# Editing a nanobody against an HMA domain

A proline sits in a loop just past a strand of our target, an HMA domain-containing protein from an Acidobacteriota bacterium. That loop, the strand and a nearby helix make up the site explored here. The binder is a 124-residue nanobody, numbered sequentially along its chain.

Target: MTKTQIRFRLKRPLNEELMPRVADAHSIYGIMRVQVAPSGQEIIVDYDASRHMTGDVGATLKRGGLPVELEK

Starting nanobody: QVQLQESGGGLVQAGGSLRLSCAASEHTSSIKAVGWFRQAPGKEREFVAAIILQINLTYYADSVKGRFTISRDNAKRTQYLQMSSLKPEDTAVYYCAADTSDWFDTDPDSWDYWGQGTQVTVSS

The two are predicted to dock like this:
Amino acid sequence: MTKTQIRFRLKRPLNEELMPRVADAHSIYGIMRVQVAPSGQEIIVDYDASRHMTGDVGATLKRGGLPVELEK
Amino acid sequence: QVQLQESGGGLVQAGGSLRLSCAASEHTSSIKAVGWFRQAPGKEREFVAAIILQINLTYYADSVKGRFTISRDNAKRTQYLQMSSLKPEDTAVYYCAADTSDWFDTDPDSWDYWGQGTQVTVSS
């Protein structure tokens, strides 16, 4: 088990439609924690890198309805 | 140091309504989110509702969406939970909470300040 933290920017700010998608992400296997910036423009994801390959987390979040892009 | 005090709990018939209040002991700009959690007997504490204060975004657990409304009076340092269409499954101790971290999440272990809890019992 290798905990890794990745930061994403939201292509559009959090709102009442997107916030449930953040909550749903906690139930995805391999994702340990999802946190949201108070500005509503960024999220941080803690995940088990031994379970997911690089790039899979972003794609999984997009499939869940979160318009994320990787933050440099 | 922030102290939170809930009030408004009680016994109510199914289909009824209650309004919970939570007052904070002092103003602090460090609070980033306010919210409500609940714990039924034999269960873990679960998220109910929150406001992310900077963007005034309200958010609700699916089990209460459409029935509960969170609001806040910043001048009084008080948040409210208006509960409607109550069900026996809503029976729990309700806690108000406040979070000062730079990151919001619904895990109760992430929140900094907690009230003592107020019992809500919904009879069938």

Nothing here is measured: every structure and outcome is a computer prediction. Each mutant is compared with the parent sequence, meaning the best design so far. At the outset, the nanobody has no reliably predicted position on the target.

## 1. D105F and S110Y

Q: How do D105F and S110Y affect predicted binding?

A: Negatively. Two polar CDR3 residues become aromatic, but neither design docks convincingly, so contacts cannot explain the drop.

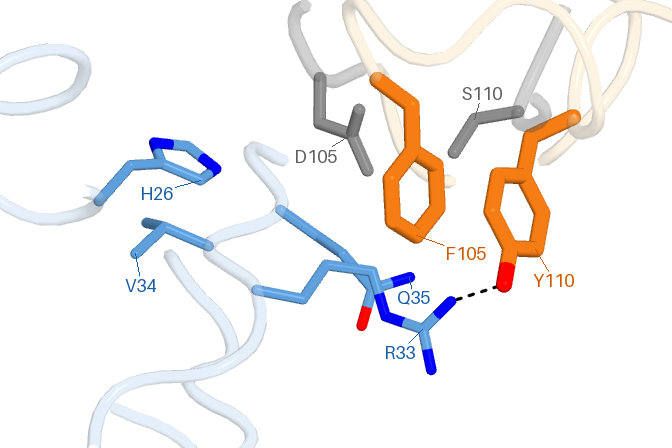
D105F and S110Y near target His26, Arg33, Val34 and Gln35, with old side chains gray, new ones orange and target residues blue. The close-ups each come from a single predicted structure, whose polar contacts are dashed; the discussion ignores those that don't recur across predictions.

## 2. T106I and W111F

Q: True or false: T106I with W111F boosts predicted affinity.

A: True, and both edits carry forward. The nanobody now finds a pose, with CDR3's Ile106 grazing Met19 and Ala23 on the target helix. Isoleucine plausibly suits that nonpolar patch better than threonine. Phe111 makes no lasting contact but could contribute indirectly.

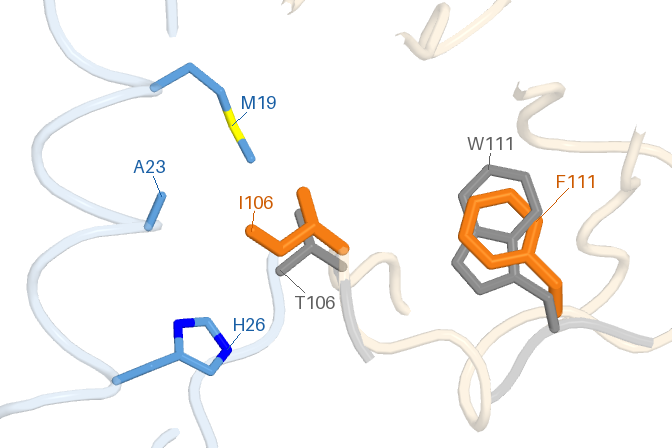
T106I and W111F, with target Met19, Ala23 and His26.

## 3. Q54R and I55Q

Q: Do Q54R and I55Q compromise predicted binding?

A: Yes. In the parent's CDR2, Gln54 rests against target Pro38 and Ser39, and Ile55 against target Leu14 and Ser39. The mutant has no dependable pose, perhaps because of the added charge or the lost hydrophobic side chain.

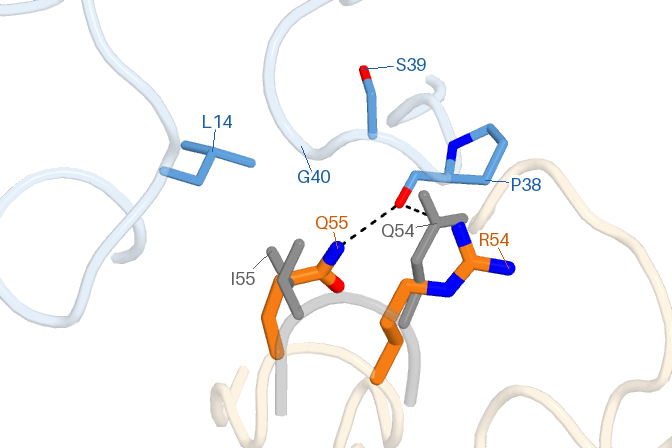
Q54R and I55Q beside target Leu14, Pro38 and Ser39.

## 4. D102I and F104T

Q: With D102I and F104T, is predicted binding increased, decreased or unchanged?

A: Sharply decreased, and the pose dissolves. In the parent's CDR3, Asp102 only skims the target, while Phe104 packs against target Met19 and Val36 and hydrogen-bonds to Val36, backbone to backbone. Threonine may be too small and polar there, though either edit could be responsible.

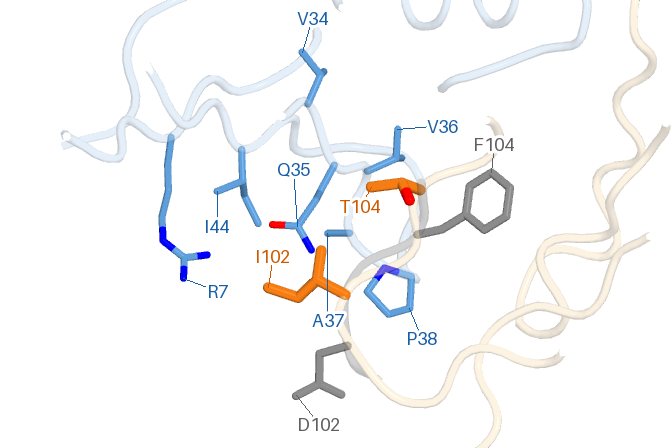
D102I and F104T, with target Val36, Ala37 and Pro38.

## 5. Q54N and T58S

Q: Would you expect Q54N and T58S to make the nanobody stick better?

A: No, predicted binding is worse. Both shorten CDR2 side chains. Asn54 keeps target Pro38 but loses Ser39, and Ser58 gives up threonine's faint touch on target Glu16. The binder's Phe104 also stops packing on target Val36.

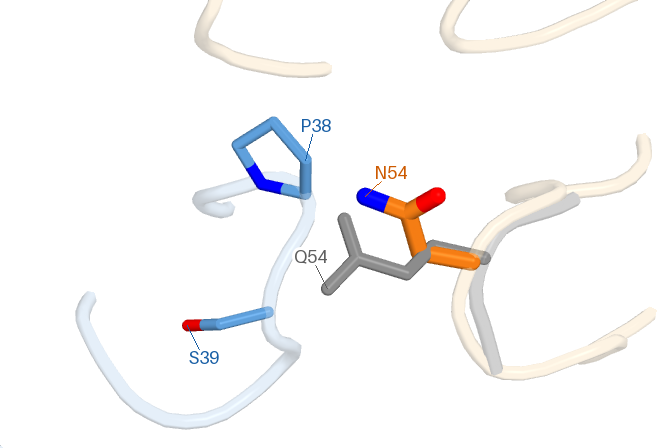
Q54N beside target Pro38 and Ser39.

## 6. D109Q and S110P

Q: What do D109Q and S110P do to predicted binding?

A: They weaken it. Both original CDR3 residues brush target Arg33, and the mutant no longer docks reliably. It loses a negative charge near that arginine and gains a backbone constraint; either might matter.

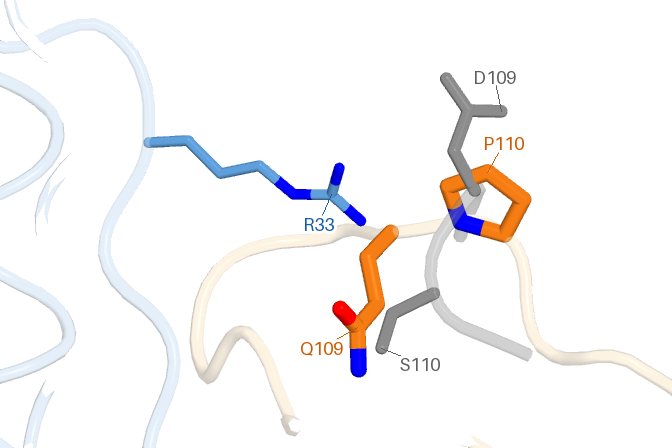
D109Q and S110P overlaid on the earlier design's pose, near target Arg33.

## 7. D109K

Q: True or false: D109K raises predicted affinity.

A: False; it stays about level, and the parent is kept. Lysine grazes target Arg33 just as aspartate does. Since even charge reversal is tolerated, proline becomes the likelier cause of the previous drop.

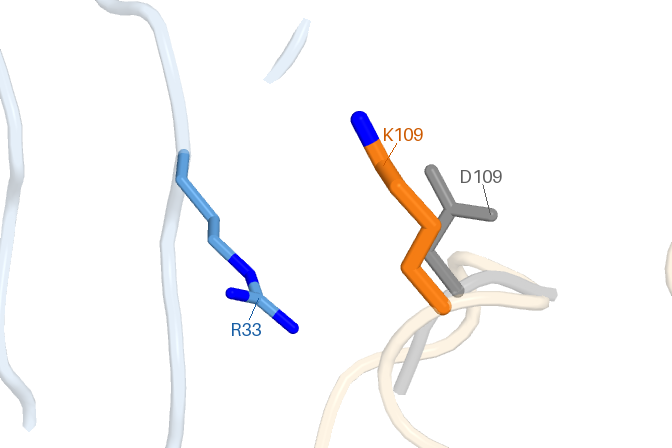
D109K near target Arg33.

## 8. I55L and D102Y

Q: Do I55L and D102Y impair predicted binding relative to the parent sequence?

A: Yes. Leu55 retains target Leu14 but loses Ser39, and Tyr102 makes only glancing contacts. The binder's Ile52 and Ile106 pick up target Met19 and His26, respectively, while its Lys32 and Ile52 leave target Pro38. Loosening the hold on that loop may outweigh the gains.

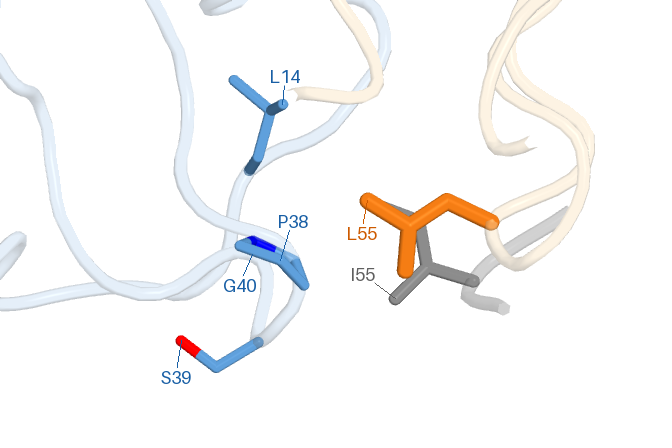
I55L with target Leu14, Pro38 and Ser39.

## 9. D107P

Q: How would you classify predicted binding after D107P: increased, decreased or unchanged?

A: Increased, so this edit joins the parent sequence. Asp107 has no steady contact, whereas proline packs against target His26, and neighboring Ile106 settles onto target Met19, Val22 and Ala23. Proline may stiffen CDR3 into a helpful shape. The gain comes despite lost contacts: binder Tyr59 with target Pro20, binder Phe104 with target Met19, and binder Asp105's hydrogen bond to target His26.

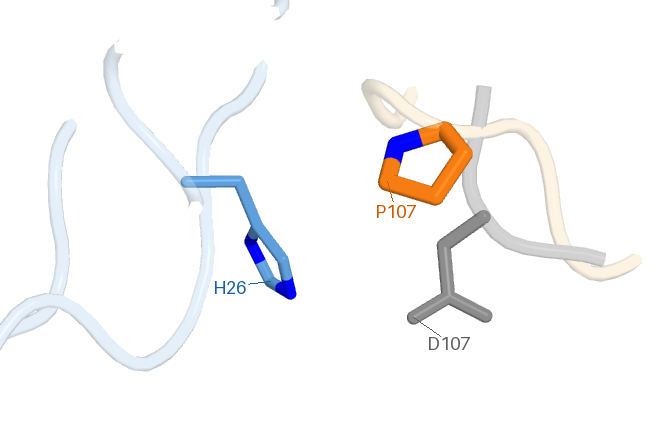
D107P beside target His26.

## 10. I55L and Y59S

Q: In your view, should I55L with Y59S tighten the grip?

A: No, predicted binding worsens. Leu55 adds target Leu14 and Gly40 to its Ser39 contact. However, CDR2's Tyr59 covers target Met19 and Ala23, and serine hardly reaches Met19. Uncovering that hydrophobic patch is a plausible cost, though I55L may contribute.

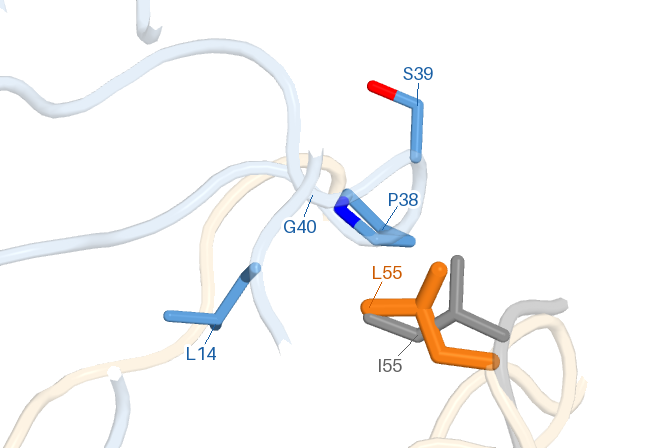
I55L with target Leu14, Ser39 and Gly40.

## 11. I52F and I106G

Q: How is predicted binding affected by I52F and I106G?

A: Very negatively, with no credible pose left. The parent's Ile106 packs against target Met19, Val22, Ala23 and Val36, and its backbone hydrogen-bonds to that of target Val34. Glycine removes the side chain and loosens the loop. In CDR2, phenylalanine might also crowd target Pro38, where Ile52 rests.

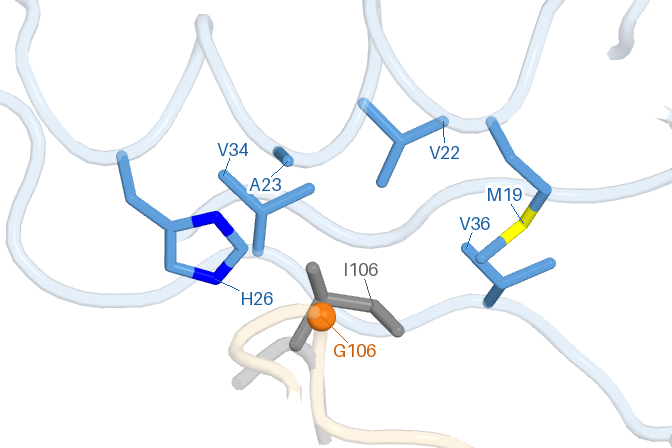
I106G with target Met19, Val22, Ala23, Val34 and Val36.

## 12. W103L and F104L

Q: True or false: W103L with F104L lifts predicted affinity.

A: True, and both carry forward. Trp103 spreads over target Gln35, Val36, Ala37, Glu42 and Ile44; leucine keeps only Gln35 and Ile44. Leu104 preserves the backbone bond to target Val36 and shifts its packing from Val36 to Pro38. Binder Tyr59 loses target Ala23, and binder Pro107 loses target His26. Contacts alone don't explain the gain, but smaller side chains may seat CDR3 more comfortably along the strand.

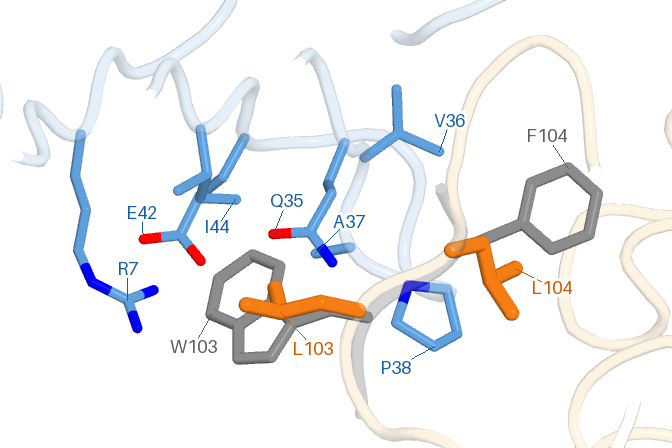
W103L and F104L with target Gln35, Val36, Pro38 and Ile44.

## 13. D102L and D105L

Q: Is predicted binding compromised by D102L and D105L?

A: Yes, severely. The parent's Asp105 forms a salt bridge with target Arg33. Leucine packs against Arg33 and Gln35 but cannot pair with the charge, a likely cost. Leu102 remains at the fringe, brushing target Ala37 and Pro38.

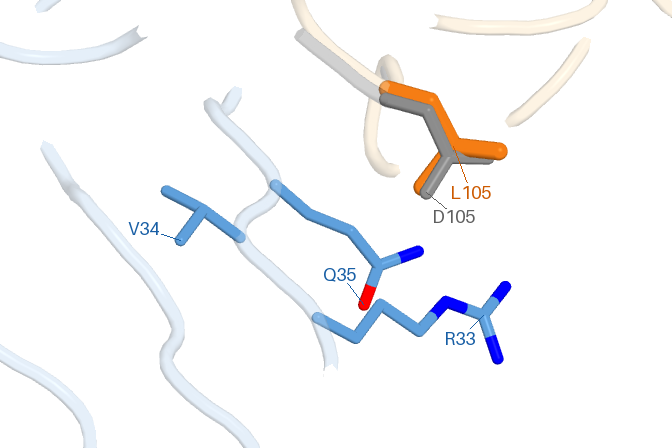
D105L with target Arg33 and Gln35.

## 14. Q54E

Q: Does Q54E leave predicted binding increased, decreased or unchanged?

A: Essentially unchanged, so the parent stays. Glutamate has nearly glutamine's shape and keeps both target Pro38 and Ser39, suggesting that this spot tolerates a negative charge.

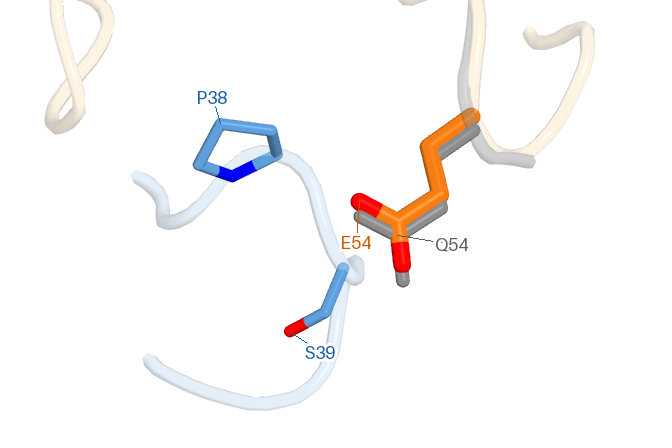
Q54E beside target Pro38 and Ser39.

## 15. Q54L and L104Y

Q: Would Q54L and L104Y help the nanobody stick?

A: No, predicted binding is far worse. Leu54 retains target Pro38 and Ser39. Tyr104 keeps the backbone bond but packs on target Val36 instead of Pro38, as phenylalanine did. Binder Leu103 and Pro107 even gain contacts. Aromatic bulk at 104 or lost polarity at 54 could be the cost; the contacts don't settle it.

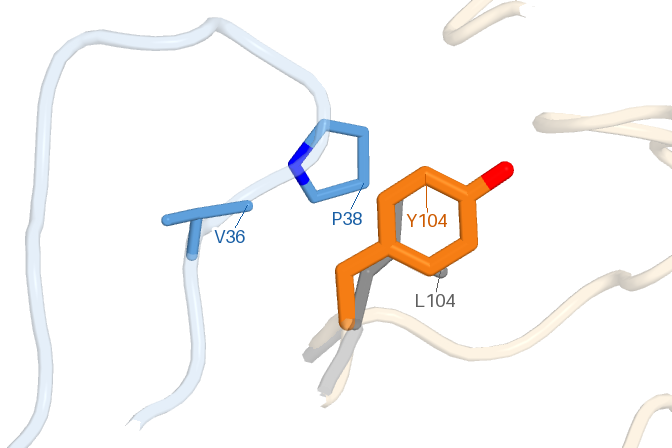
L104Y with target Val36 and Pro38.

## 16. Y59W and D102L

Q: How does predicted binding respond to Y59W and D102L?

A: Negatively. Trp59 adds target Ala23 to its Met19 contact, but binder Ile106 loses Met19, hinting that the two compete for space. Leu102 again only skims the target. This drop is milder than with D102L and D105L, consistent with the salt bridge mattering.

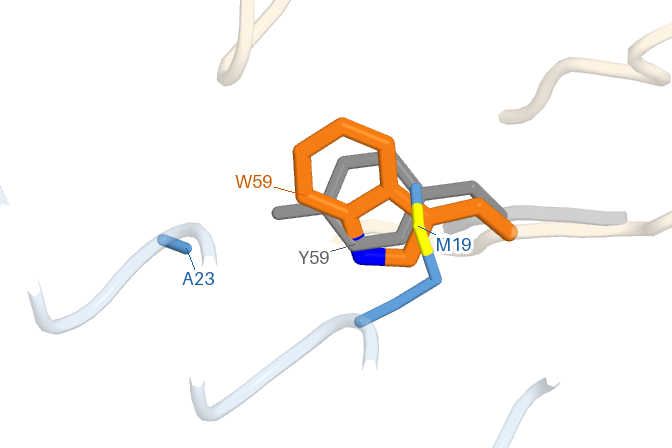
Y59W with target Met19 and Ala23.

## 17. Y59I

Q: True or false: Y59I improves predicted affinity.

A: False; it holds roughly steady, and the parent stays. Isoleucine still packs against target Met19, although binder Leu104 loses target Pro38. An aromatic ring appears unnecessary at 59.

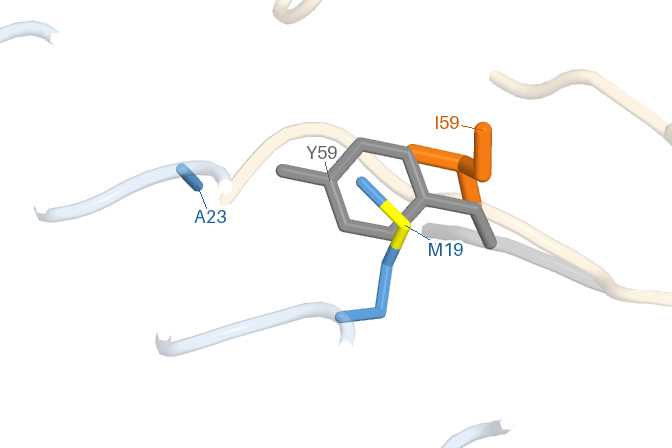
Y59I with target Met19 and Ala23.

## 18. Q54E and Y59I

Q: Do Q54E and Y59I together compromise predicted binding?

A: No, the mutant about matches the parent, which is kept. Both positions retain their target partners, while binder Leu103 gains target Ala37 and binder Leu104 loses target Pro38. Two individually neutral edits stay neutral together.

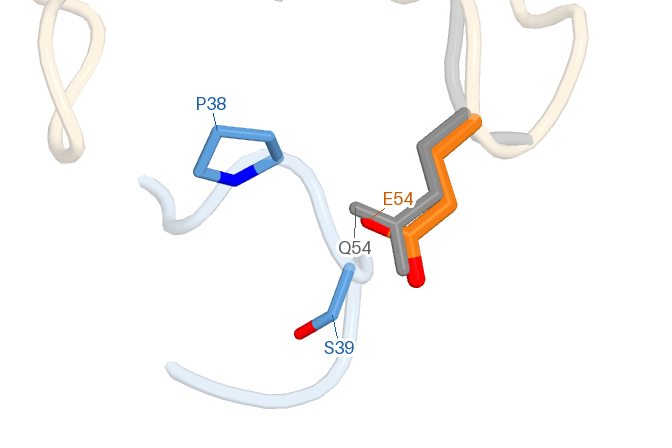
Q54E beside target Pro38 and Ser39.

## What this target wants

The best design is mutant 12, carrying W103L, F104L, T106I, D107P and W111F. Its predicted binding is far better than the starting nanobody's, with moderate confidence in the modelled interface.

Final nanobody: QVQLQESGGGLVQAGGSLRLSCAASEHTSSIKAVGWFRQAPGKEREFVAAIILQINLTYYADSVKGRFTISRDNAKRTQYLQMSSLKPEDTAVYYCAADTSDLLDIPPDSFDYWGQGTQVTVSS

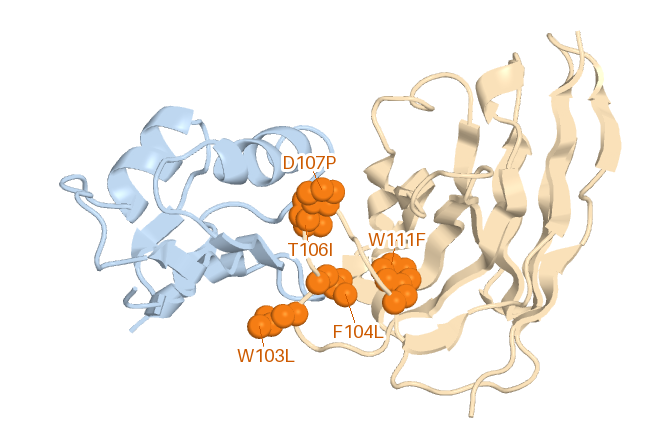
The final complex, with the target pale blue, the binder pale orange and side chains that differ from the start as orange spheres.

The predictions favor a CDR3 that lies along the target strand, with backbone hydrogen bonds from binder 104 to target Val36 and binder 106 to target Val34. They favor leucines at 103 and 104, aspartate at 105 opposite target Arg33, isoleucine at 106 against target Met19, Val22, Ala23 and Val36, and proline at 107.

Binder Lys32, Ile52, Gln54 and Ile55 hold the target's Pro38–Ser39 loop, and binder Leu57 covers target Leu14, Asn15, Glu16 and Met19. Position 54 accepts glutamine or glutamate, and 59 accepts tyrosine or isoleucine against target Met19.

The predictions discourage stripping the side chain from 106, losing the charge at 105, putting threonine or tyrosine at 104, and replacing Ile55 or Asp102. Those warnings all come from paired edits, so individual blame remains uncertain. Extra contacts alone are a poor guide: fit and charge pairing appear to count for more than bulk.